Binder design against a PadR family transcriptional regulator

The target is a PadR family transcriptional regulator from a Candidatus Bathyarchaeota archaeon.

Target sequence: MAGRKSCAVRLSVFKGKEAKRNRMVFQVLAEKSPQTAWKMFKELKKQKGLTKLDYGVLIDRINDLYESDYLMKVGETKTMPGTETGLYQLTPRAELAVILDKTDLDKFVKTADYHRIFMALEAFQNPKQ

Starting minibinder: SRMSREAERVVRKLLSVAVRIARAAGGDPSADDRDLINFLLRMAAEIAKQNGIDVSEEELAEEVRRRLRRLQ

Backbone model:
């Protein structure tokens, strides 16, 4: 049998052609939360490689992440007539996913940074609402 | 050995979270749920390996399945 390649386990939200956009949404909400989609759009358009980002594309990304339990709405506000006005932030699922994605497993076990992982796991199991 | 006990605590926590995700999925986990569970179990196995705890990723996966079958 041909040798099995060792694949690094990677979360579905960070695979494929949308991985970069998903990471950028998580990053912008990790820096400032909660945010409207419009404010997130303006922040993302400032970034190199995202200057051509379409607002409709961002809305689709946000909706997909919301439906997959990576984002939650924590309020509403009005930014434009007829536009989705929800205030979004990361769910504990998304916060755990970001930490796991940043973890180089070989390096992590050598540095024994167990506390950070443990606290993220605690937050996932015991979310505050 | 303090580090071994801390490692064991984190391994148990990783397993506990994987079980909770699997239970919440009701036996039909999404691809996202499966990927998250697999990542947690891979991490637990690596921590166990580095700390001399004799448990493999496959044994952890079987333990998740065992806990799901408990009471059912």
């Amino acid at each position: 049998m041909a040798g099995r390649k060792s694949c690094a386990v990677r979360l579905s939200v960070f695979k494929g052609k949308e991985a970069k956009r998903n990471r950028m949404v998580f990053q912008v909400l990790a820096e400032k939360s909660p945010q409207t989609a419009w404010k997130m759009f303006k922040e993302l358009k400032k970034q190199k490689g995202l200057t051509k980002l379409d607002y409709g594309v961002l809305i689709d990304r946000i909706n997909d992440l919301y439906e997959s339990d990576y984002l939650m709405k924590v309020g509403e506000t009005k930014t434009m007539p007829g536009t989705e006005t929800g205030l979004y932030q990361l769910t504990p699922r998304a916060e755990l996913a970001v930490i796991l994605d940043k973890t180089d497993l070989d390096k992590f076990v050598k540095t024994a940074d167990y506390h950070r992982i443990f606290m993220a796991l605690e937050a996932f199991q015991n979310p505050k609402q | 050995s303090r580090m071994s006990r801390e490692a064991e605590r984190v391994v148990r926590k990783l397993l506990s979270v994987a079980v909770r995700i699997a239970r919440a999925a009701g036996g039909d986990p999404s691809a996202d749920d499966r990927d998250l569970i697999n990542f947690l179990l891979r991490m637990a196995a690596e921590i166990a390996k580095q700390n001399g705890i004799d448990v493999s990723e496959e044994e952890l996966a079987e333990e998740v399945r065992r806990r799901l079958r408990r009471l059912q």

All structures and binding effects here are model predictions, and experiments might show something different.

Variant 1. R9I/K13G/M43Q makes the modelled interaction much weaker than that of the starting design, and no reliable pose emerges. In the starting binder, R9 lies against target F118, and M43 against target L100, L105 and F108. Binder K13 runs along target F118 and L121, forms a salt bridge with E122 and hydrogen bonds to Q125. Glycine can do none of that, and glutamine brings a polar group to a hydrophobic patch, so either could be costly.

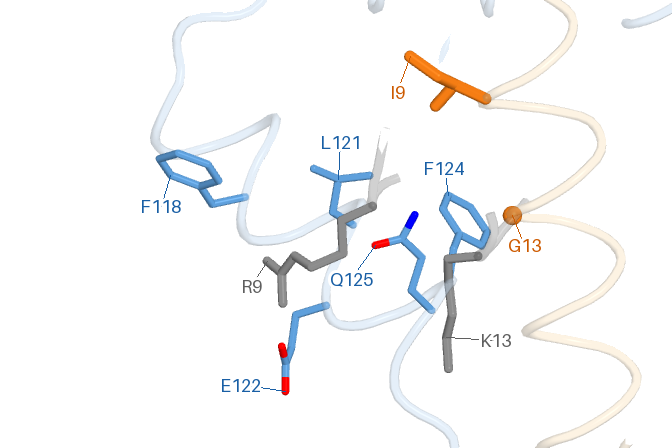
K13G and R9I near target F118, L121, E122 and Q125, with old side chains in gray, new ones in orange and target residues in blue. Throughout, dashed lines are the polar contacts of just the one model drawn; the description keeps to bonds found in a majority of the models.

Variant 2. E6V/K13R/M43L is computed to be highly unfavorable, leaving the binder's placement uncertain. Binder E6 had rested on target Y114. Arginine keeps the charge at 13 and leucine keeps 43 hydrophobic, so shape may matter as well as chemistry, though the three changes cannot be separated.

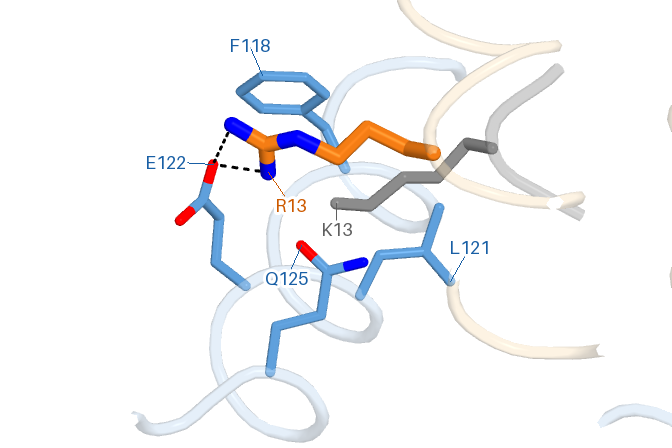
K13R beside target F118, L121, E122 and Q125.

Variant 3. With K13N/V17F/R20H, the modelled interaction weakens sharply and has no dependable pose. Binder V17 had fitted against target L121, F124 and Q125, and R20 had hydrogen bonded to the Q125 backbone. Phenylalanine may crowd that spot, while asparagine lacks the reach and charge of K13.

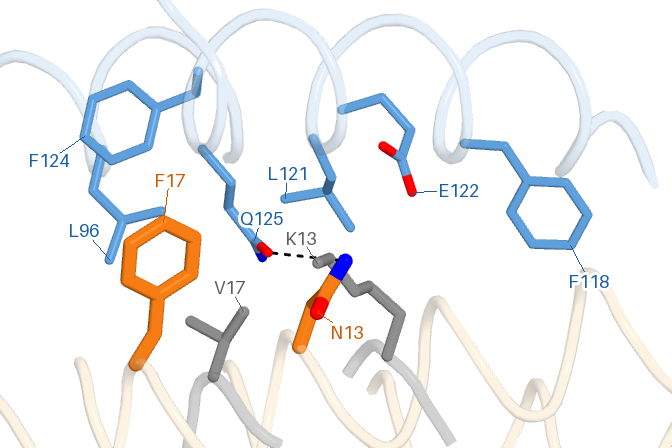
K13N and V17F among target L96, F118, L121, E122, F124 and Q125.

Variant 4. L14M/R20H makes the modelled interaction much stronger and becomes the running best. Binder M14 touches target L121 as leucine did, and H20 stays against target Q125 without the backbone hydrogen bond. Elsewhere, binder L36 moves from target L11 to L96 and F124, and D32 gains a hydrogen bond to target S68, while D35 loses its salt bridge to target K15. The second helix may be better seated, but the local contacts do not explain so large a gain.

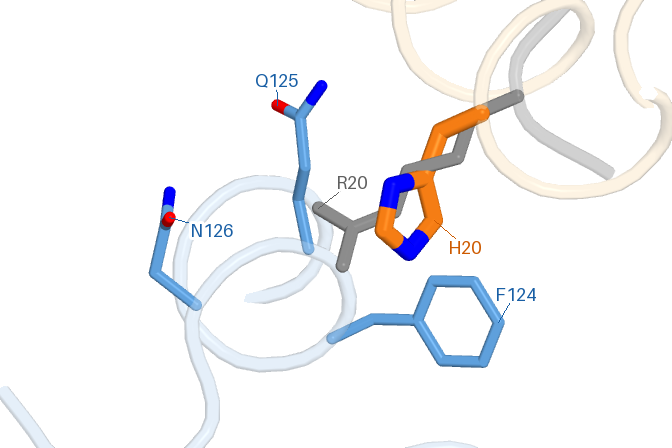
R20H next to target F124, Q125 and N126.

Variant 5. K13I/D33E/R42V is computed to be far less favorable than the running best, with no trustworthy pose. Isoleucine cannot reproduce the polar bonds of binder K13. The other changes may also disturb the salt bridge from binder D33 to target R93 and the contact of binder R42 with target V9.

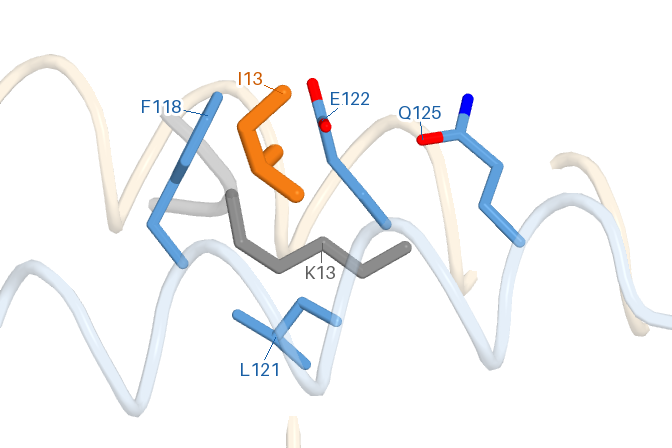
K13I facing target F118, L121, E122 and Q125.

Variant 6. The modelled interaction gets much weaker with D33L/N51D, and the binder finds no clear position. Leucine removes the charge that paired with target R93, a plausible cause. Binder N51 only grazed target Y114, although a new charge there could also contribute.

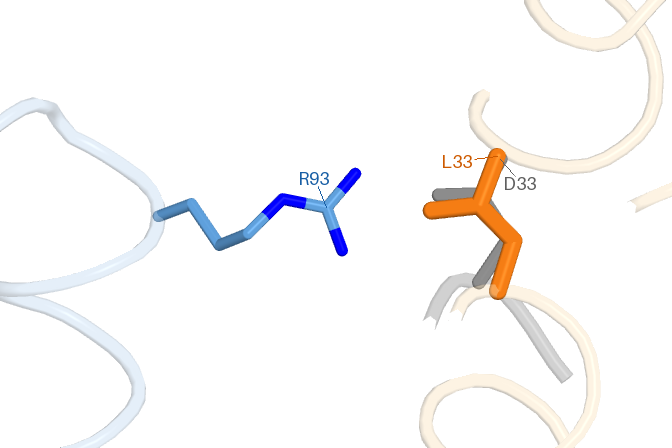
D33L near target R93, with the variant superimposed on the earlier design's pose.

Variant 7. For D33E/L36I, the computed effect is strongly unfavorable. Binder E33 still pairs with target R93, but I36 touches target L11 in place of L96 and F124, and binder D32 loses its bond to target S68. The longer acid or isoleucine's branch near the backbone may unsettle this end of the second helix.

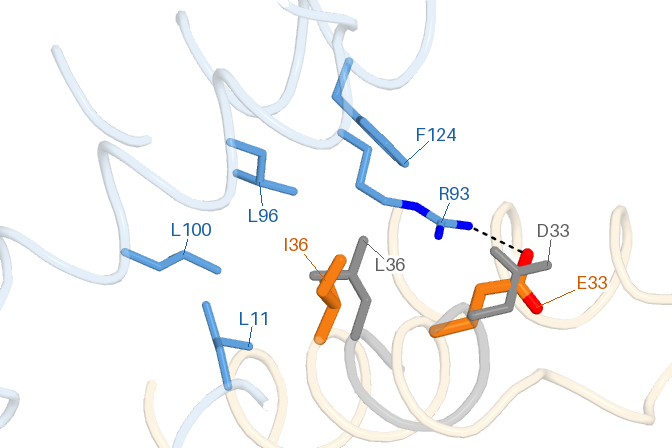
L36I and D33E with target L11, R93, L96, L100 and F124.

Variant 8. V10I/D35T weakens the modelled interaction. Binder I10 reaches beyond target Y114 to I117 and F118, although binder A7 loses Y114. T35 stays on target L11 but drops aspartate's hydrogen bonds to the side chain and backbone of target S12. That loss probably outweighs any added packing.

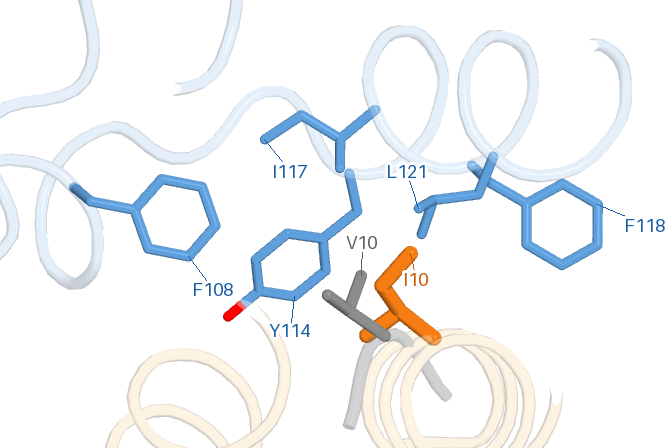
V10I against target F108, Y114, I117, F118 and L121.

Variant 9. K13V/D35G is computed to be very unfavorable, and its pose is unresolved. The binder gives up polar side chains on both contacting helices, those that held target E122, Q125 and S12. Glycine may also destabilize the second helix.

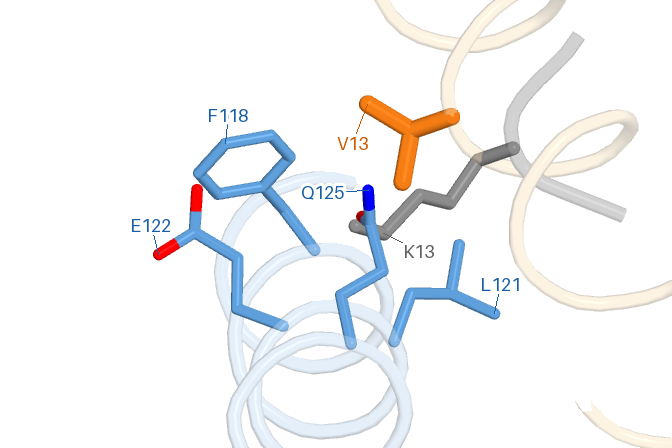
K13V alongside target F118, L121, E122 and Q125.

Variant 10. Under S16N/D35L, the modelled interaction becomes far weaker. Binder N16 loses serine's hydrogen bond to target Q125, and L35 keeps only the contact with target L11. The pose shifts and binder D32 takes over the bonds to target S12, giving up S68. This suggests that the S12 loop attracts a carboxylate, but that a substitute from another position does not make up for the losses.

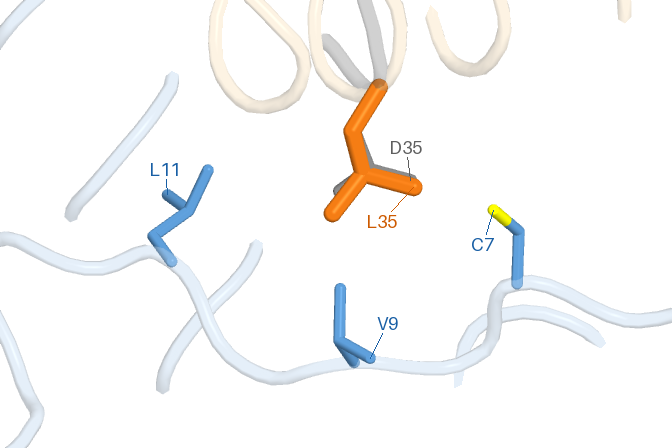
D35L near target C7, V9 and L11, with the old binder superimposed on the new pose.

Variant 11. R9D/K13Y/D35W leaves the modelled interaction much weaker, without a credible pose. Bulky rings replace the binder's charged partners for target E122 and S12, and a short acid replaces the arginine lying on target F118. Both crowding and lost polar bonds are plausible.

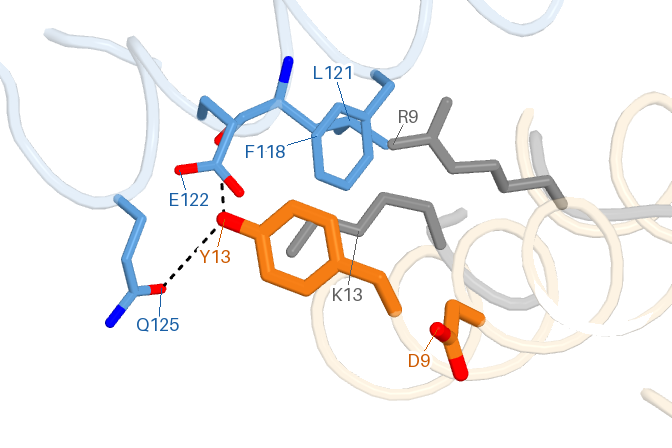
K13Y and R9D by target F118, L121, E122 and Q125.

Variant 12. D35N/L40Y is computed to be deeply unfavorable, and no placement is convincing. Asparagine is aspartate's size but uncharged, so it may hold target S12 less well. Tyrosine could equally be too large where binder L40 met target L100.

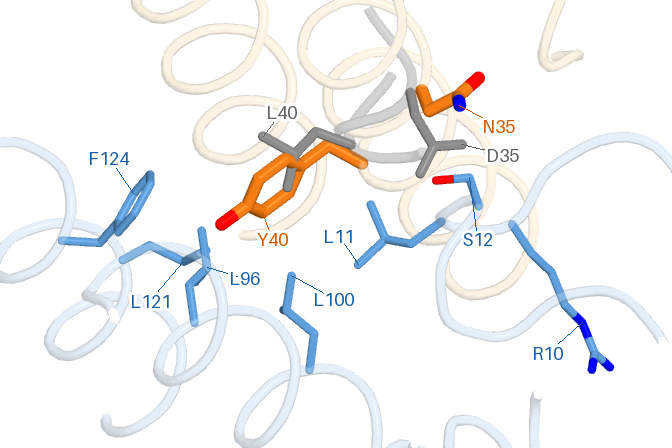
D35N and L40Y amid target R10, L11, S12, L96, L100, L121 and F124.

Variant 13. With E6M/D32E/R42E the modelled interaction gets stronger, and all three changes enter the running best. Binder M6 spreads from target Y114 onto H115 and F118, aromatic rings that suit a flexible hydrophobic side chain. E32 trades the hydrogen bond to target S68 for one to Y70 while still touching S68, and E42 keeps the contact with target V9. Binder E46 and I47 also pick up target V109. The broader packing is a likely source of the gain, though no change is tested alone.

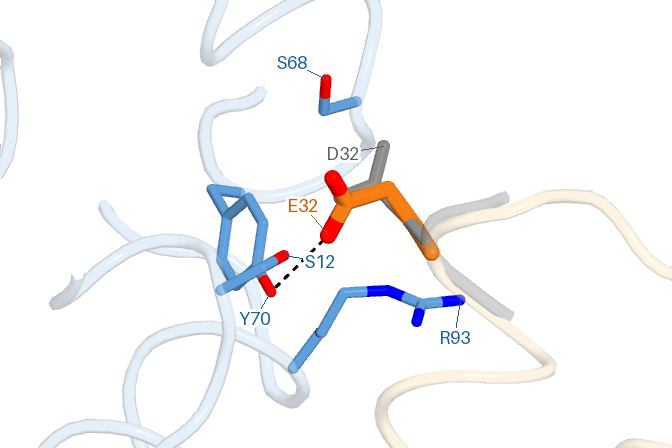
D32E among target S12, S68, Y70 and R93.

Variant 14. M3W/L40P/E46L greatly weakens the modelled interaction. Binder W3 loses methionine's contact with target Y114. L46 removes an acid from beside target D106 and keeps L105, but no longer reaches V109. P40 touches target L100, yet proline probably distorts the second helix, which would fit binder F39 leaving target V9 and M43 leaving L105.

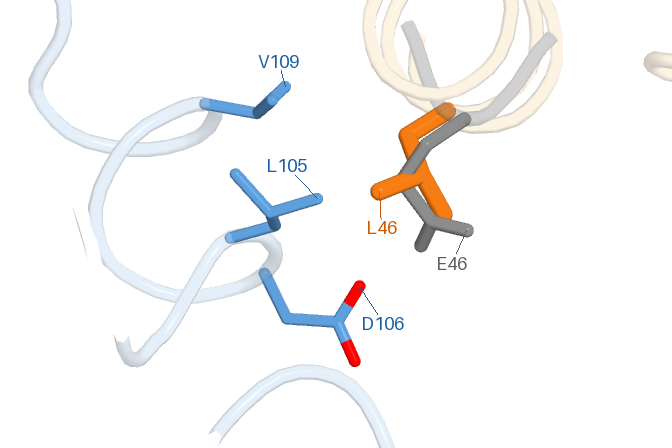
E46L beside target L105, D106 and V109.

Variant 15. M43I/E57V is computed to be favorable and becomes the running best. Binder I43 contacts target L100 and L105, where methionine had contacted L105 and F108, and binder M14 now reaches L100 too. Closer hydrophobic packing around L100 may explain the gain. Position 57, in the binder's third helix, has no lasting target contact before or after, but an indirect effect remains possible.

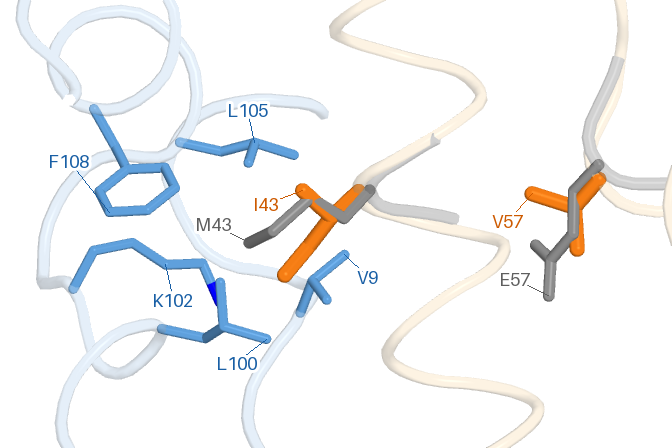
M43I and E57V, shown with target V9, L100, K102, L105 and F108.

Variant 16. The modelled interaction is far weaker with V10F/E32M. Binder F10 adds target F108 and L121 to the Y114, I117 and F118 that valine now reaches, but binder M6 loses H115 and F118, and A7 loses Y114. The ring may be propping the first helix away from the target. M32 also gives up glutamate's contact with target S68.

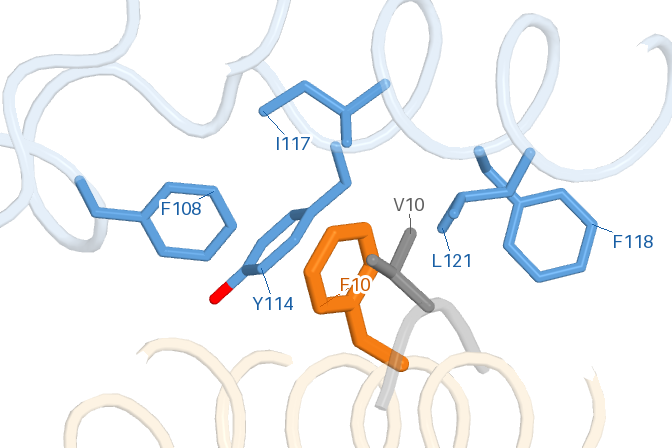
V10F surrounded by target F108, Y114, I117, F118 and L121.

Variant 17. K13S/E46D is computed to be a highly unfavorable pair. Binder S13 still touches target F118 and L121 and hydrogen bonds to E122, but the salt bridge and the bond to Q125 are gone. D46 leaves target V109 and the vicinity of D106 and forms a salt bridge with target R4. That new pairing apparently cannot offset the losses.

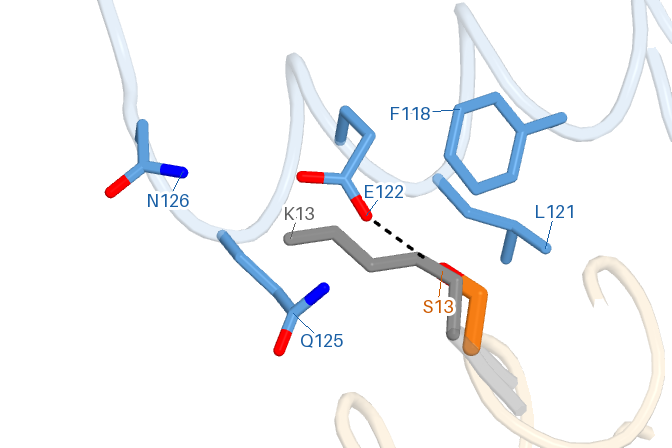
K13S near target F118, L121, E122, Q125 and N126.

Variant 18. L36V/E46Q gives a weaker modelled interaction. Binder L36 had rested on target L11, R93 and F124, whereas the shorter valine only brushes L11, Y70 and R93. Q46 replaces the like-charge contact with target D106 by a hydrogen bond, but binder Q50 loses its own bond to D106. The likely balance is lost packing with little polar gain.

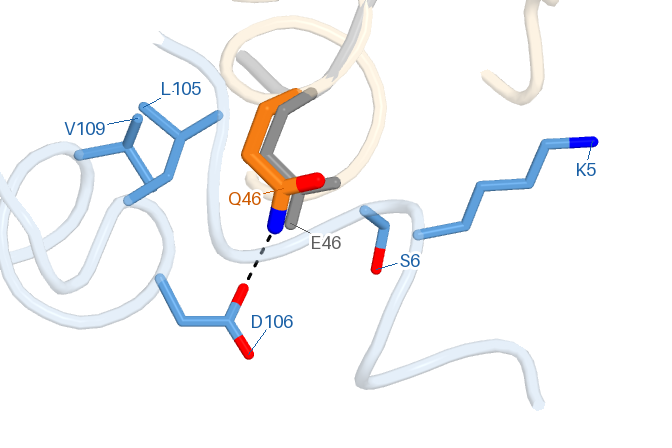
E46Q with target K5, S6, L105, D106 and V109.

The best design overall is variant 15, which carries E6M/L14M/R20H/D32E/R42E/M43I/E57V. Its modelled interaction is much stronger than that of the starting binder, and its interface is predicted with confidence.

Final sequence: SRMSRMAERVVRKMLSVAVHIARAAGGDPSAEDRDLINFLLEIAAEIAKQNGIDVSVEELAEEVRRRLRRLQ

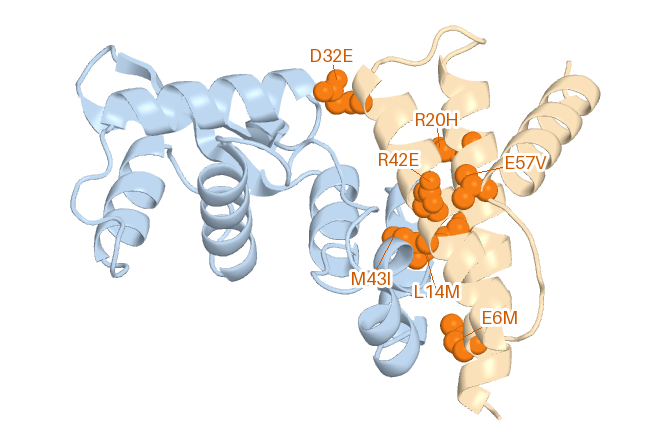
The whole final complex, with the target in pale blue, the binder in pale orange and side chains that differ from the start as orange spheres.

The predictions favor two binder helices laid over a largely hydrophobic surface and held by a few polar anchors. Because changes always came in groups, each preference is an inference. On the first helix, methionine at 6 and a compact valine at 10 suit the target patch formed by Y114, H115, I117 and F118. Binder M14, V17 and I21 continue the packing over target L100, L121 and F124, with S16 and H20 at target Q125. Position 13 favors lysine, whose long chain covers target F118 and L121 while its amine reaches E122 and Q125. Every variant replacing it is predicted to bind far more weakly, even the one with arginine.

On the second helix, the predictions favor aspartate at 33 for target R93, aspartate at 35 for the side chain and backbone of target S12, and glutamate at 32 near target S68. Hydrophobic L36, F39, I43 and I47 cover the surface running from target L11 through L100 and L105 to V109. Binder E46 sits close to the like-charged target D106, yet no variant replacing it improves the predicted binding.

The predictions argue against giving up the anchors at binder 13, 33 and 35, against shorter or beta-branched residues at 36, against large rings at 10, 17 or 40, and against proline within a contacting helix. An added contact appears to be worth little if it displaces the ones around it.